Student: The target is an acylphosphatase from a Flavobacteriales bacterium: MDKGTVRVIVQGHVQGVGYRQHARDMAVALGLAGRVRNMPNGSVEAEVEGDEKRIHDFVAWCRLGPTQARVDQVSTEPIPFRGYNRFEVDR

The starting binder is an antibody Fv: VH: QVQLVQSGAEVKKPGSSVKVSCKASGGNYEILLISWVRQAPGQGLEWMGWIFVSSGPANYAQKFQGRVIITADESSNTAYMELNSLKSEDTAVYYCAKLQFGIKDDGRPTGGQQGIIWGQGTMVTVSS VL: DIVLTQTPLSLPVSLGDQASISCRSSQSLLDDDVSDRRHWYLQKPGQSPKLLIYKVSDRDSGVPDRFSGSGSGTDFTLKISRVEAEDLGVYFCSQRQGLFRITFGAGTKLELK

Predicted structure:
Amino acid sequence: MDKGTVRVIVQGHVQGVGYRQHARDMAVALGLAGRVRNMPNGSVEAEVEGDEKRIHDFVAWCRLGPTQARVDQVSTEPIPFRGYNRFEVDR
Amino acid sequence: QVQLVQSGAEVKKPGSSVKVSCKASGGNYEILLISWVRQAPGQGLEWMGWIFVSSGPANYAQKFQGRVIITADESSNTAYMELNSLKSEDTAVYYCAKLQFGIKDDGRPTGGQQGIIWGQGTMVTVSS
Amino acid sequence: DIVLTQTPLSLPVSLGDQASISCRSSQSLLDDDVSDRRHWYLQKPGQSPKLLIYKVSDRDSGVPDRFSGSGSGTDFTLKISRVEAEDLGVYFCSQRQGLFRITFGAGTKLELK
Repeated sequence: MDKGTVRVIVQGHVQGVGYRQHARDMAVALGLAGRVRNMPNGSVEAEVEGDEKRIHDFVAWCRLGPTQARVDQVSTEPIPFRGYNRFEVDR
Repeated sequence: QVQLVQSGAEVKKPGSSVKVSCKASGGNYEILLISWVRQAPGQGLEWMGWIFVSSGPANYAQKFQGRVIITADESSNTAYMELNSLKSEDTAVYYCAKLQFGIKDDGRPTGGQQGIIWGQGTMVTVSS
Repeated sequence: DIVLTQTPLSLPVSLGDQASISCRSSQSLLDDDVSDRRHWYLQKPGQSPKLLIYKVSDRDSGVPDRFSGSGSGTDFTLKISRVEAEDLGVYFCSQRQGLFRITFGAGTKLELK
């Protein structure tokens, strides 16, 4: 019953640093579904769906980011259920 | 410095079960992923499964699905691996291993992966 | 499933020799940066494996610079410029799929002639 869907926005130097690939690896390891993409404004957006505690671990990783990233801010927003079946990297 | 300390060696009979513990100490563990790997005498390394200590549940290699149970206690930073229906071929050293995240030049932690740190190993002997 | 083929399986050396160990992955590198998932470990008798090289070429803390790693595509290699007695043991390559599926090579025993 502790399931949800969360939009995560990551701001900083976060594109071109392997962020999306590492985020997918983390989400898959946590058993979360969803998607991640680069936004035109330079941020990374993820929608992550699954167990609430696992979503918290995913967001905790997002605040760190991969080694080459500089993460300035991570914001989250609960959103309606999307029905994701896997975690994908979008263009 | 991060260390993984495992429970002591065990001698078991076929058909019984064993539960090995792995306690992480010596650092900040905001995200703690523990894997289990075994090594039969004179053989290579065989991945068994893993768990995020804070969020479980575990994931298992296909070979061990149905026989292994990996659990964790977040309050003590301890993971457990239980192997049921033991057979003589389960005689091995069982290792826990932690996914290592890196440190930036300014001392801040990073989510980049830097490989695996291993526990000291736990010998499990299954004698017929 | 990924298969890692490690060669040679036994590598007899004299102290001071250069040593080279190869690992070939069945996985193609067509789709991502797999370099950060490829590592080398040394296991001395009676001990757990210890990380030597991560991300194909980066030495772990305290690893002497006589150890070097390289590789691209499906192949990655560990080299020791001058073998010392403390370097003897079994070397394993590894490759990780995502964070949690780990494949190991069969190992290379570095031993004295």

Tutor: None of these binders has been made or tested; all structures and binding effects are predictions.

Student: Numbering each chain sequentially, take heavy Phe52→Leu, heavy Ser55→Ala and light Leu99→Tyr together. Phe52 rests on target Met26, Ala29 and Leu30; Ser55 contacts target Lys53 and Arg54 and hydrogen-bonds to Asp57; Leu99 meets target Asp25, Met26 and Ala29. Does binding weaken or strengthen?

Tutor: It weakens in the prediction, with no reliable pose. Losing an aromatic ring or a bonding hydroxyl could matter, but the three effects can't be separated. The starting design remains the template, the best so far.

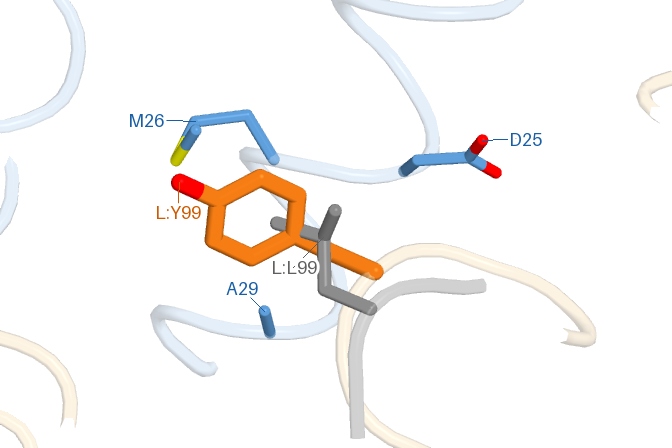
Light Leu99→Tyr by target Asp25, Met26 and Ala29, overlaid on the template's pose, with the old side chain gray, the new orange and target residues blue. Throughout, dashed lines are the polar contacts of just the one model drawn; the text counts only contacts that most of the models share.

Student: Heavy Pro57, in CDR-H2, lies against target Arg54. Does Pro57→Glu strengthen the hold?

Tutor: No, predicted binding gets weaker and the pose is uncertain. Glutamate might seem a natural partner for arginine, but proline's compact, rigid ring probably serves this loop better.

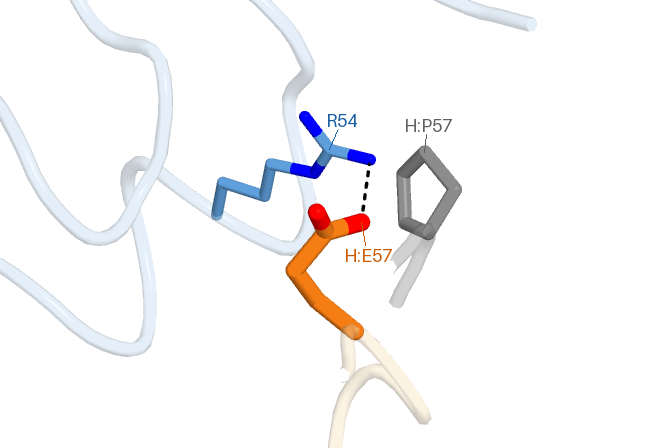
Heavy Pro57→Glu beside target Arg54.

Student: Light Asp36 hydrogen-bonds to target His22. Is Asp36→Lys a gain-of-affinity substitution?

Tutor: No, it reduces computed affinity, leaving no dependable pose. Lysine can't accept a hydrogen bond as aspartate does, and its length and positive charge may fit poorly.

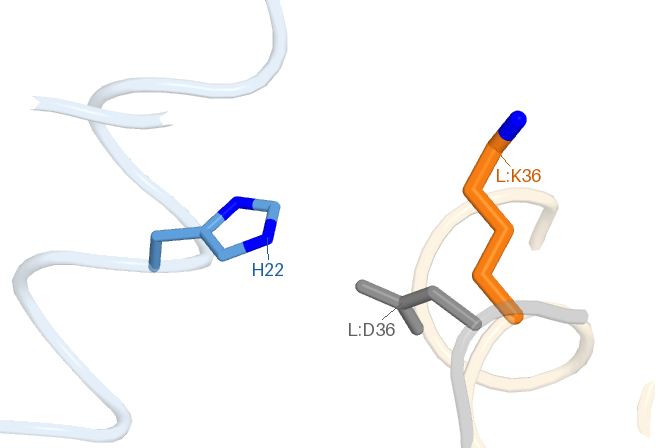
Light Asp36→Lys near target His22, overlaid on the template's pose.

Student: Heavy Gly111, in CDR-H3, hydrogen-bonds through its backbone to target Trp61 and Gly65. Does Gly111→Lys reduce the hold?

Tutor: Yes, the modelled hold is reduced, and the binder's placement is doubtful. Such a close backbone approach probably leaves little room for a side chain.

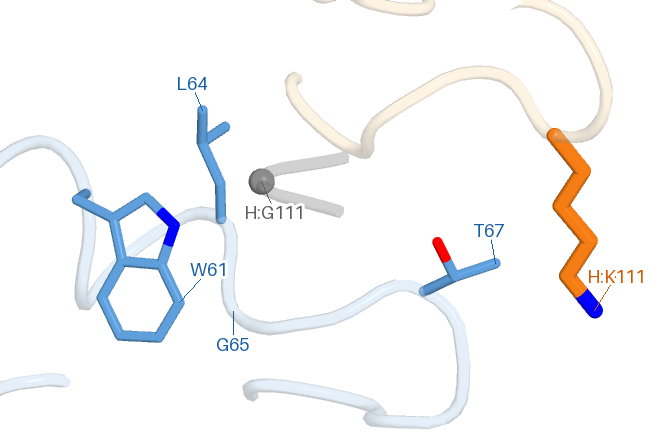
Heavy Gly111→Lys overlaid on the template's pose, among target Trp61, Leu64, Gly65 and Thr67.

Student: Nearby, heavy Pro109 sits against target Leu64. Does Pro109→Arg weaken or strengthen binding?

Tutor: It is predicted to strengthen it, and this becomes the template. Arg109 only grazes Leu64, and heavy Gly111 loses its bond to Trp61, but heavy Arg108 gains one to the backbone of target Val71. Removing proline may let the loop settle differently.

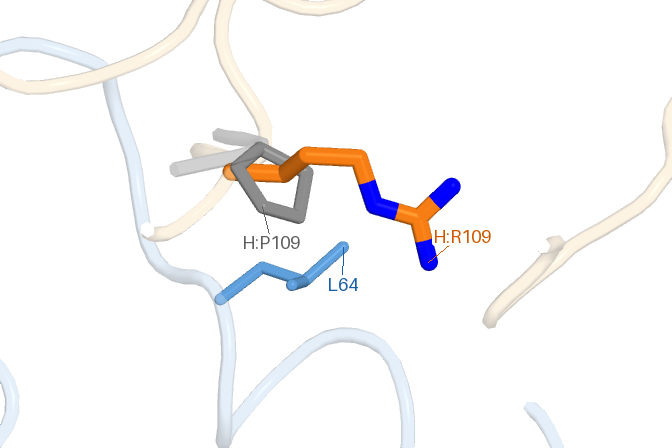
Heavy Pro109→Arg beside target Leu64.

Student: Light Val34, in CDR-L1, has no lasting target contact. Does Val34→Ser strengthen the hold?

Tutor: No, predicted binding stays roughly where it was. Serine doesn't engage the target either, which likely explains the indifference. The template keeps valine.

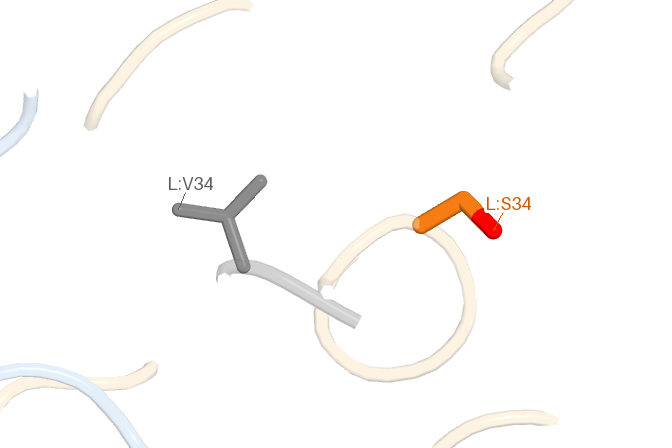
Light Val34→Ser, with the template overlaid on the new pose and no target residue close enough to draw.

Student: Heavy Phe52 still covers target Met26, Ala29 and Leu30. Does Phe52→Tyr improve affinity?

Tutor: No, computed affinity falls sharply, and no convincing pose emerges. Tyrosine adds only a hydroxyl, but this hydrophobic patch may offer it neither room nor a bonding partner.

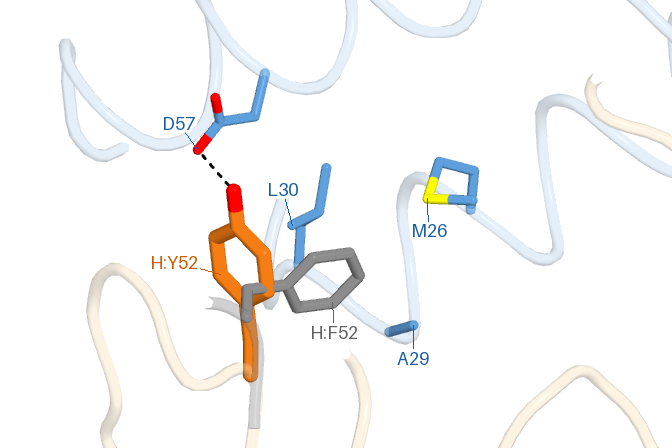
Heavy Phe52→Tyr with target Met26, Ala29, Leu30 and Asp57.

Student: Heavy Thr110 now just brushes target Leu64, Gly65 and Thr67. Does Thr110→Asn reduce the hold?

Tutor: Yes, the predicted hold is reduced and the pose is unresolved. Both residues are polar, so threonine's compact, branched shape may matter against this target loop.

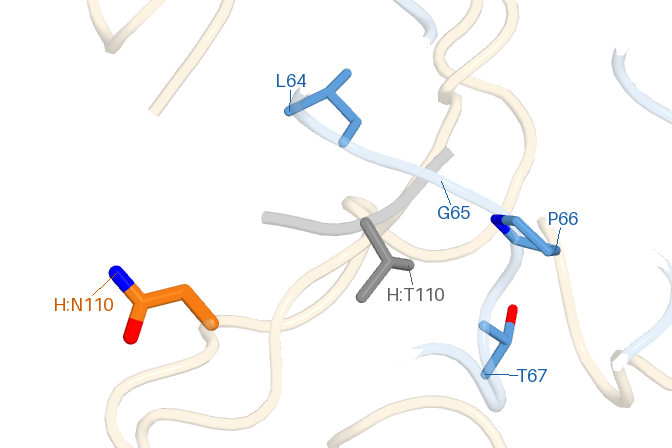
Heavy Thr110→Asn overlaid on the template's pose, near target Leu64, Gly65, Pro66 and Thr67.

Student: Take light Asp32→Glu, Gly98→Glu and Leu99→Tyr together. The first two make no consistent contact in this template, while Leu99 touches target His22, Asp25 and Met26. Weaker or stronger?

Tutor: Much stronger in the prediction, so all three enter the template. Tyr99 hydrogen-bonds to target Arg24, lies against Val28 and bonds through its backbone to Asp25. Glu98 skims Arg24 and Asp25, Glu32 stays unengaged, and light Arg96 gains a salt bridge to Asp25. Tyrosine plausibly suits this partly polar, partly hydrophobic helix, but it isn't isolated here, and it also appeared in the weaker first design.

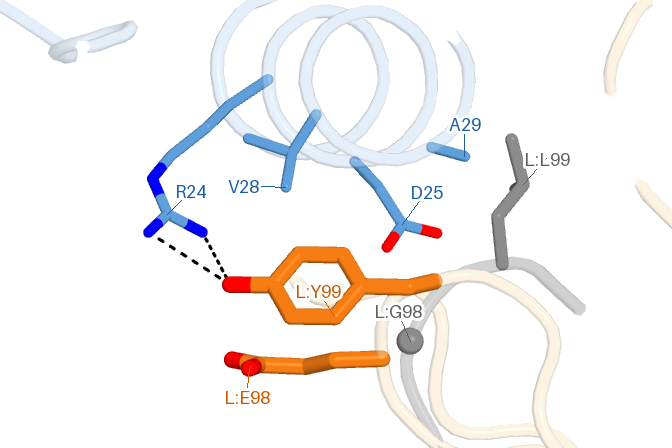
Light Leu99→Tyr and Gly98→Glu by target Arg24, Asp25, Val28 and Ala29, with the previous template overlaid on the new pose.

Student: In this template, heavy Thr110 rests against target Thr67. Does Thr110→Ile strengthen the hold?

Tutor: No, modelled binding gets far weaker, without a trustworthy pose. Isoleucine keeps the branch but adds bulk and drops the hydroxyl. Taken with asparagine, that suggests both size and polarity matter.

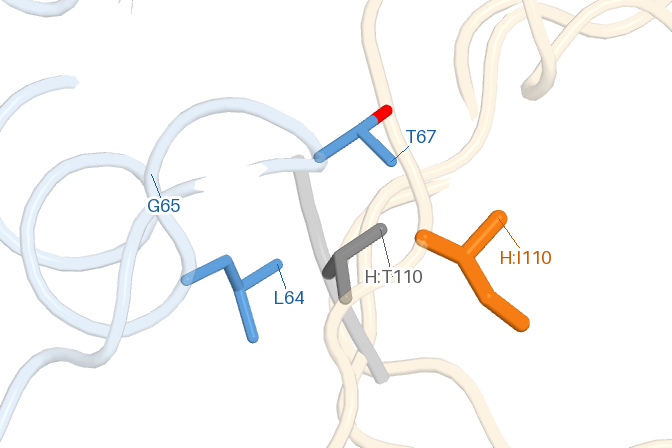
Heavy Thr110→Ile near target Leu64, Gly65 and Thr67.

Student: Consider heavy Phe52→Tyr, heavy Arg108→Lys and light Phe100→Trp. Phe52 covers its usual patch, Arg108 grazes target Val71, and Phe100 contacts target Asp25, Met26 and Ala29. Is this a gain in affinity?

Tutor: No, predicted affinity drops greatly and the pose is unreliable. Tyr52 was already damaging alone, so this says little about the other two, although tryptophan could crowd the helix.

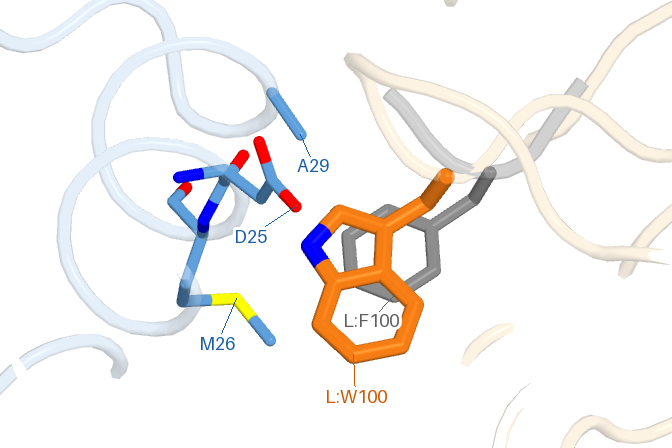
Light Phe100→Trp beside target Asp25, Met26 and Ala29.

Student: What about heavy Ser55→Phe, Pro57→Leu and Thr110→Leu? Ser55 bonds to target Asp57 and contacts Lys53 and Arg54, Pro57 meets target Leu30 and Arg54, and Thr110 meets target Thr67. Is the hold reduced?

Tutor: Yes, greatly, in the model, and the binder shifts. Phe55 lies against Asp57 without bonding, Leu57 retains only Leu30, and Leu110 loses contact. Heavy Phe52 slips off Ala29 and Leu30, and heavy Ser54 loses its bond to Asp57. The added bulk probably displaces the binder, and new contacts with target Leu64 and Gln21 don't compensate.

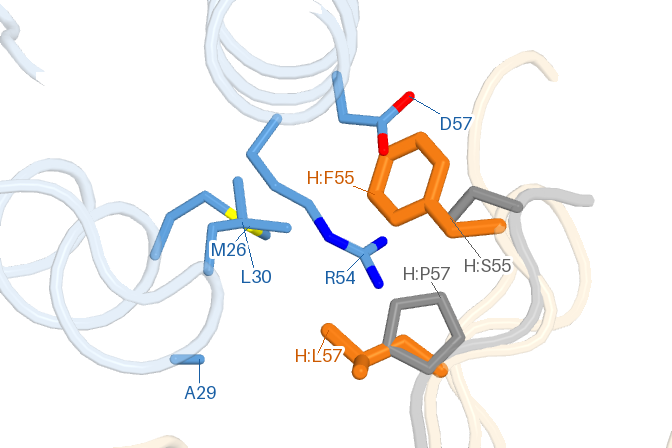
Heavy Ser55→Phe and Pro57→Leu near target Leu30, Arg54 and Asp57, with the template overlaid on the new pose.

Student: Take heavy Ile31→Leu, heavy Thr110→Val and light Ser35→Asp. Ile31 touches target Trp61, Thr110 touches target Thr67, and Ser35 has no stable contact. Does binding weaken or strengthen?

Tutor: It is predicted to weaken. Leu31 reaches target Asp57 as well as Trp61, and Asp35 hydrogen-bonds to Thr67, which Val110 hardly touches. At Asp57, a bond from heavy Ser55's backbone replaces heavy Ser54's. Light Arg96 and Tyr99 both lose their bonds to target Asp25, which may outweigh the gains, though no single substitution can be blamed.

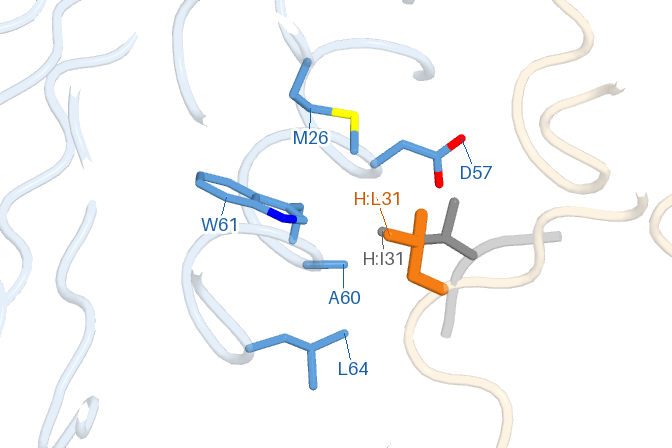
Heavy Ile31→Leu among target Met26, Asp57, Ala60, Trp61 and Leu64.

Student: Heavy Gln113, in CDR-H3, has no persistent target contact. Does Gln113→Asp strengthen the hold?

Tutor: Yes, it strengthens predicted binding and joins the template. Asp113 makes no steady contact either, but heavy Lys104 gains a bond to the backbone of target Thr67, and light Arg37 forms a salt bridge with target Asp25. The effect looks indirect, perhaps through loop positioning.

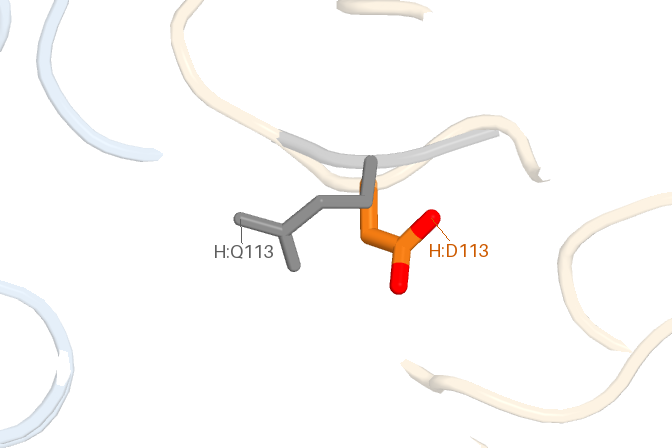
Heavy Gln113→Asp, with no target residue near enough to draw.

Student: Consider heavy Ser54→Thr with light Ser35→Ala and Arg37→Ala. Ser54 bonds to target Asp57, Ser35 now touches target His22, and Arg37 pairs with target Asp25. Does affinity improve?

Tutor: No, computed affinity is far lower, and the binder adopts another pose. Thr54 lies against target Lys53, Ala35 meets target Arg70, and Ala37 is disengaged. Losing two polar links together may unsettle the binder, but their shares are unknown.

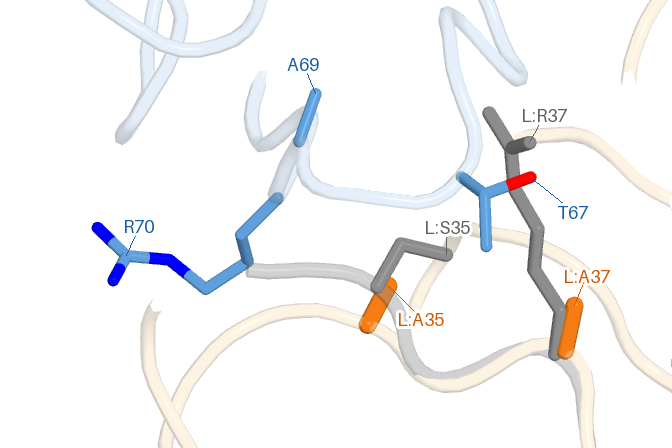
Light Ser35→Ala and Arg37→Ala with target Thr67, Ala69 and Arg70, the template overlaid on the new pose.

Student: Take heavy Ala58→Thr, heavy Lys104→Arg and light Asp36→Ser. Only Lys104 currently engages the target, bonding to the backbone of Thr67 and Ala69. Is the hold reduced?

Tutor: No, the predicted hold becomes firmer, and all three carry into the template. Arg104 keeps the Ala69 bond and lies against target Arg70; Ser36 brushes Thr67, and Thr58 makes no steady contact. Arginine's broad, flat tip may help, though it isn't isolated. Heavy Ser54's bond and light Arg37's salt bridge both disappear, so neither seems indispensable.

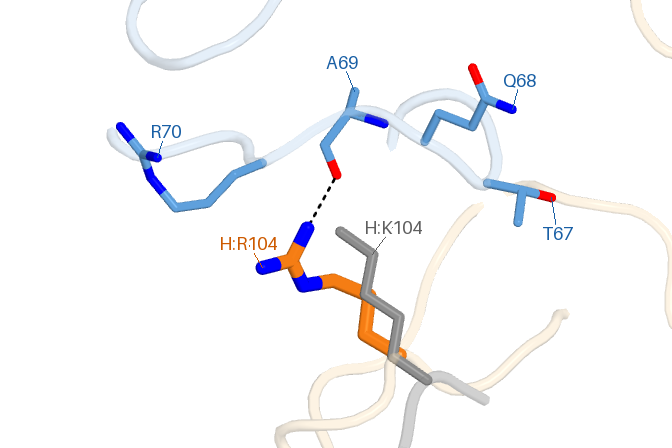
Heavy Lys104→Arg along target Thr67, Gln68, Ala69 and Arg70.

Student: What about heavy Ser54→Gly, heavy Arg104→Phe and light Ser36→Ala? Ser54 grazes target Lys53 and Asp57, Arg104 holds target Ala69 and Arg70, and Ser36 brushes target Thr67. Weaker or stronger?

Tutor: Weaker, by prediction. Gly54 and Ala36 keep faint contacts, but Phe104 disengages. Heavy Glu30 also leaves target Leu64, and heavy Thr110 leaves Thr67. Phenylalanine's side chain can't donate a hydrogen bond, making it the likeliest cause among the three.

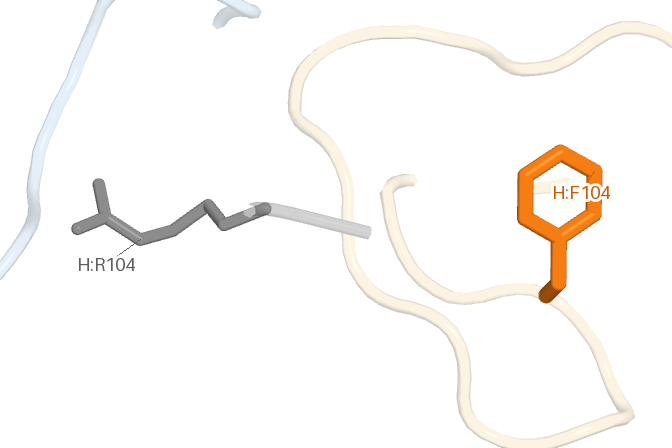
Heavy Arg104→Phe, with the template overlaid on the new pose and no target residue within drawing range.

Student: Heavy Trp50 rests on target Ala29. Does Trp50→Tyr strengthen the hold?

Tutor: No, modelled binding gets weaker. The smaller ring scarcely reaches Ala29, which may loosen the fit. Heavy Phe101 loses target Leu64, heavy Thr110 loses Thr67, and light Tyr99 loses its backbone bond to Asp25. New contacts from heavy Arg109, heavy Asp113 and light Arg37 don't make up for it.

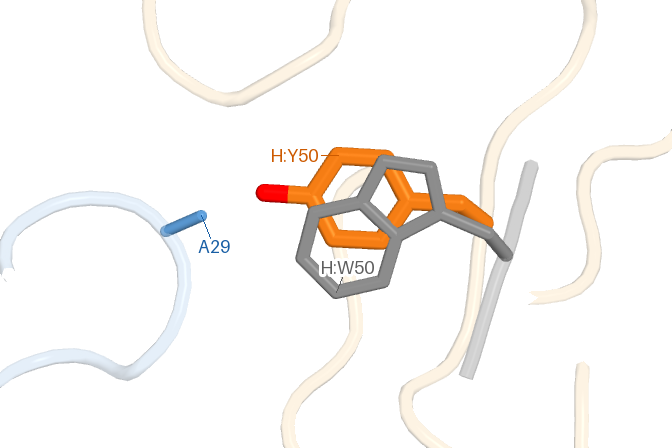
Heavy Trp50→Tyr beside target Ala29.

Student: Which design is best overall?

Tutor: The template carrying heavy Ala58→Thr, Lys104→Arg, Pro109→Arg and Gln113→Asp, with light Asp32→Glu, Asp36→Ser, Gly98→Glu and Leu99→Tyr. It has a confident modelled interface and is predicted to bind far better than the start: VH: QVQLVQSGAEVKKPGSSVKVSCKASGGNYEILLISWVRQAPGQGLEWMGWIFVSSGPTNYAQKFQGRVIITADESSNTAYMELNSLKSEDTAVYYCAKLQFGIRDDGRRTGGDQGIIWGQGTMVTVSS VL: DIVLTQTPLSLPVSLGDQASISCRSSQSLLDEDVSSRRHWYLQKPGQSPKLLIYKVSDRDSGVPDRFSGSGSGTDFTLKISRVEAEDLGVYFCSQRQEYFRITFGAGTKLELK

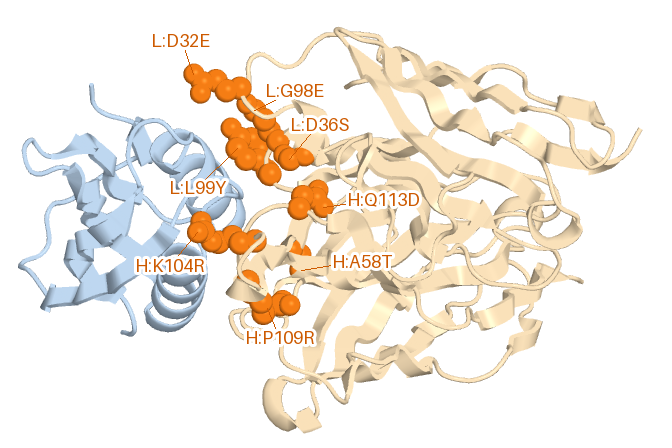
The final complex, with the target pale blue, the binder pale orange and side chains that differ from the start as orange spheres.

Student: What does this target want from a binder?

Tutor: The predictions favor aromatic cover for target Met26, Ala29 and Leu30, supplied by heavy Trp50, heavy Phe52 and light Phe100. Alongside, light Tyr99 meets target Arg24, Asp25 and Val28, and light Arg96 pairs with Asp25.

At the target's Lys53–Leu64 helix, they favor compact heavy Ser55 and Pro57, with heavy Glu74 pairing with Lys53, heavy Ile31 against Trp61 and heavy Phe101 against Leu64. The following loop appears to want glycine at heavy 111, threonine at heavy 110 and a long hydrogen-bond donor at heavy 104.

They disfavor tyrosine at heavy 50 or 52, glutamate at heavy 57, lysine at heavy 111 or light 36, and every replacement tried for heavy Thr110. Added bulk around heavy 55 and 57 is also suspect, though that evidence comes from combined substitutions.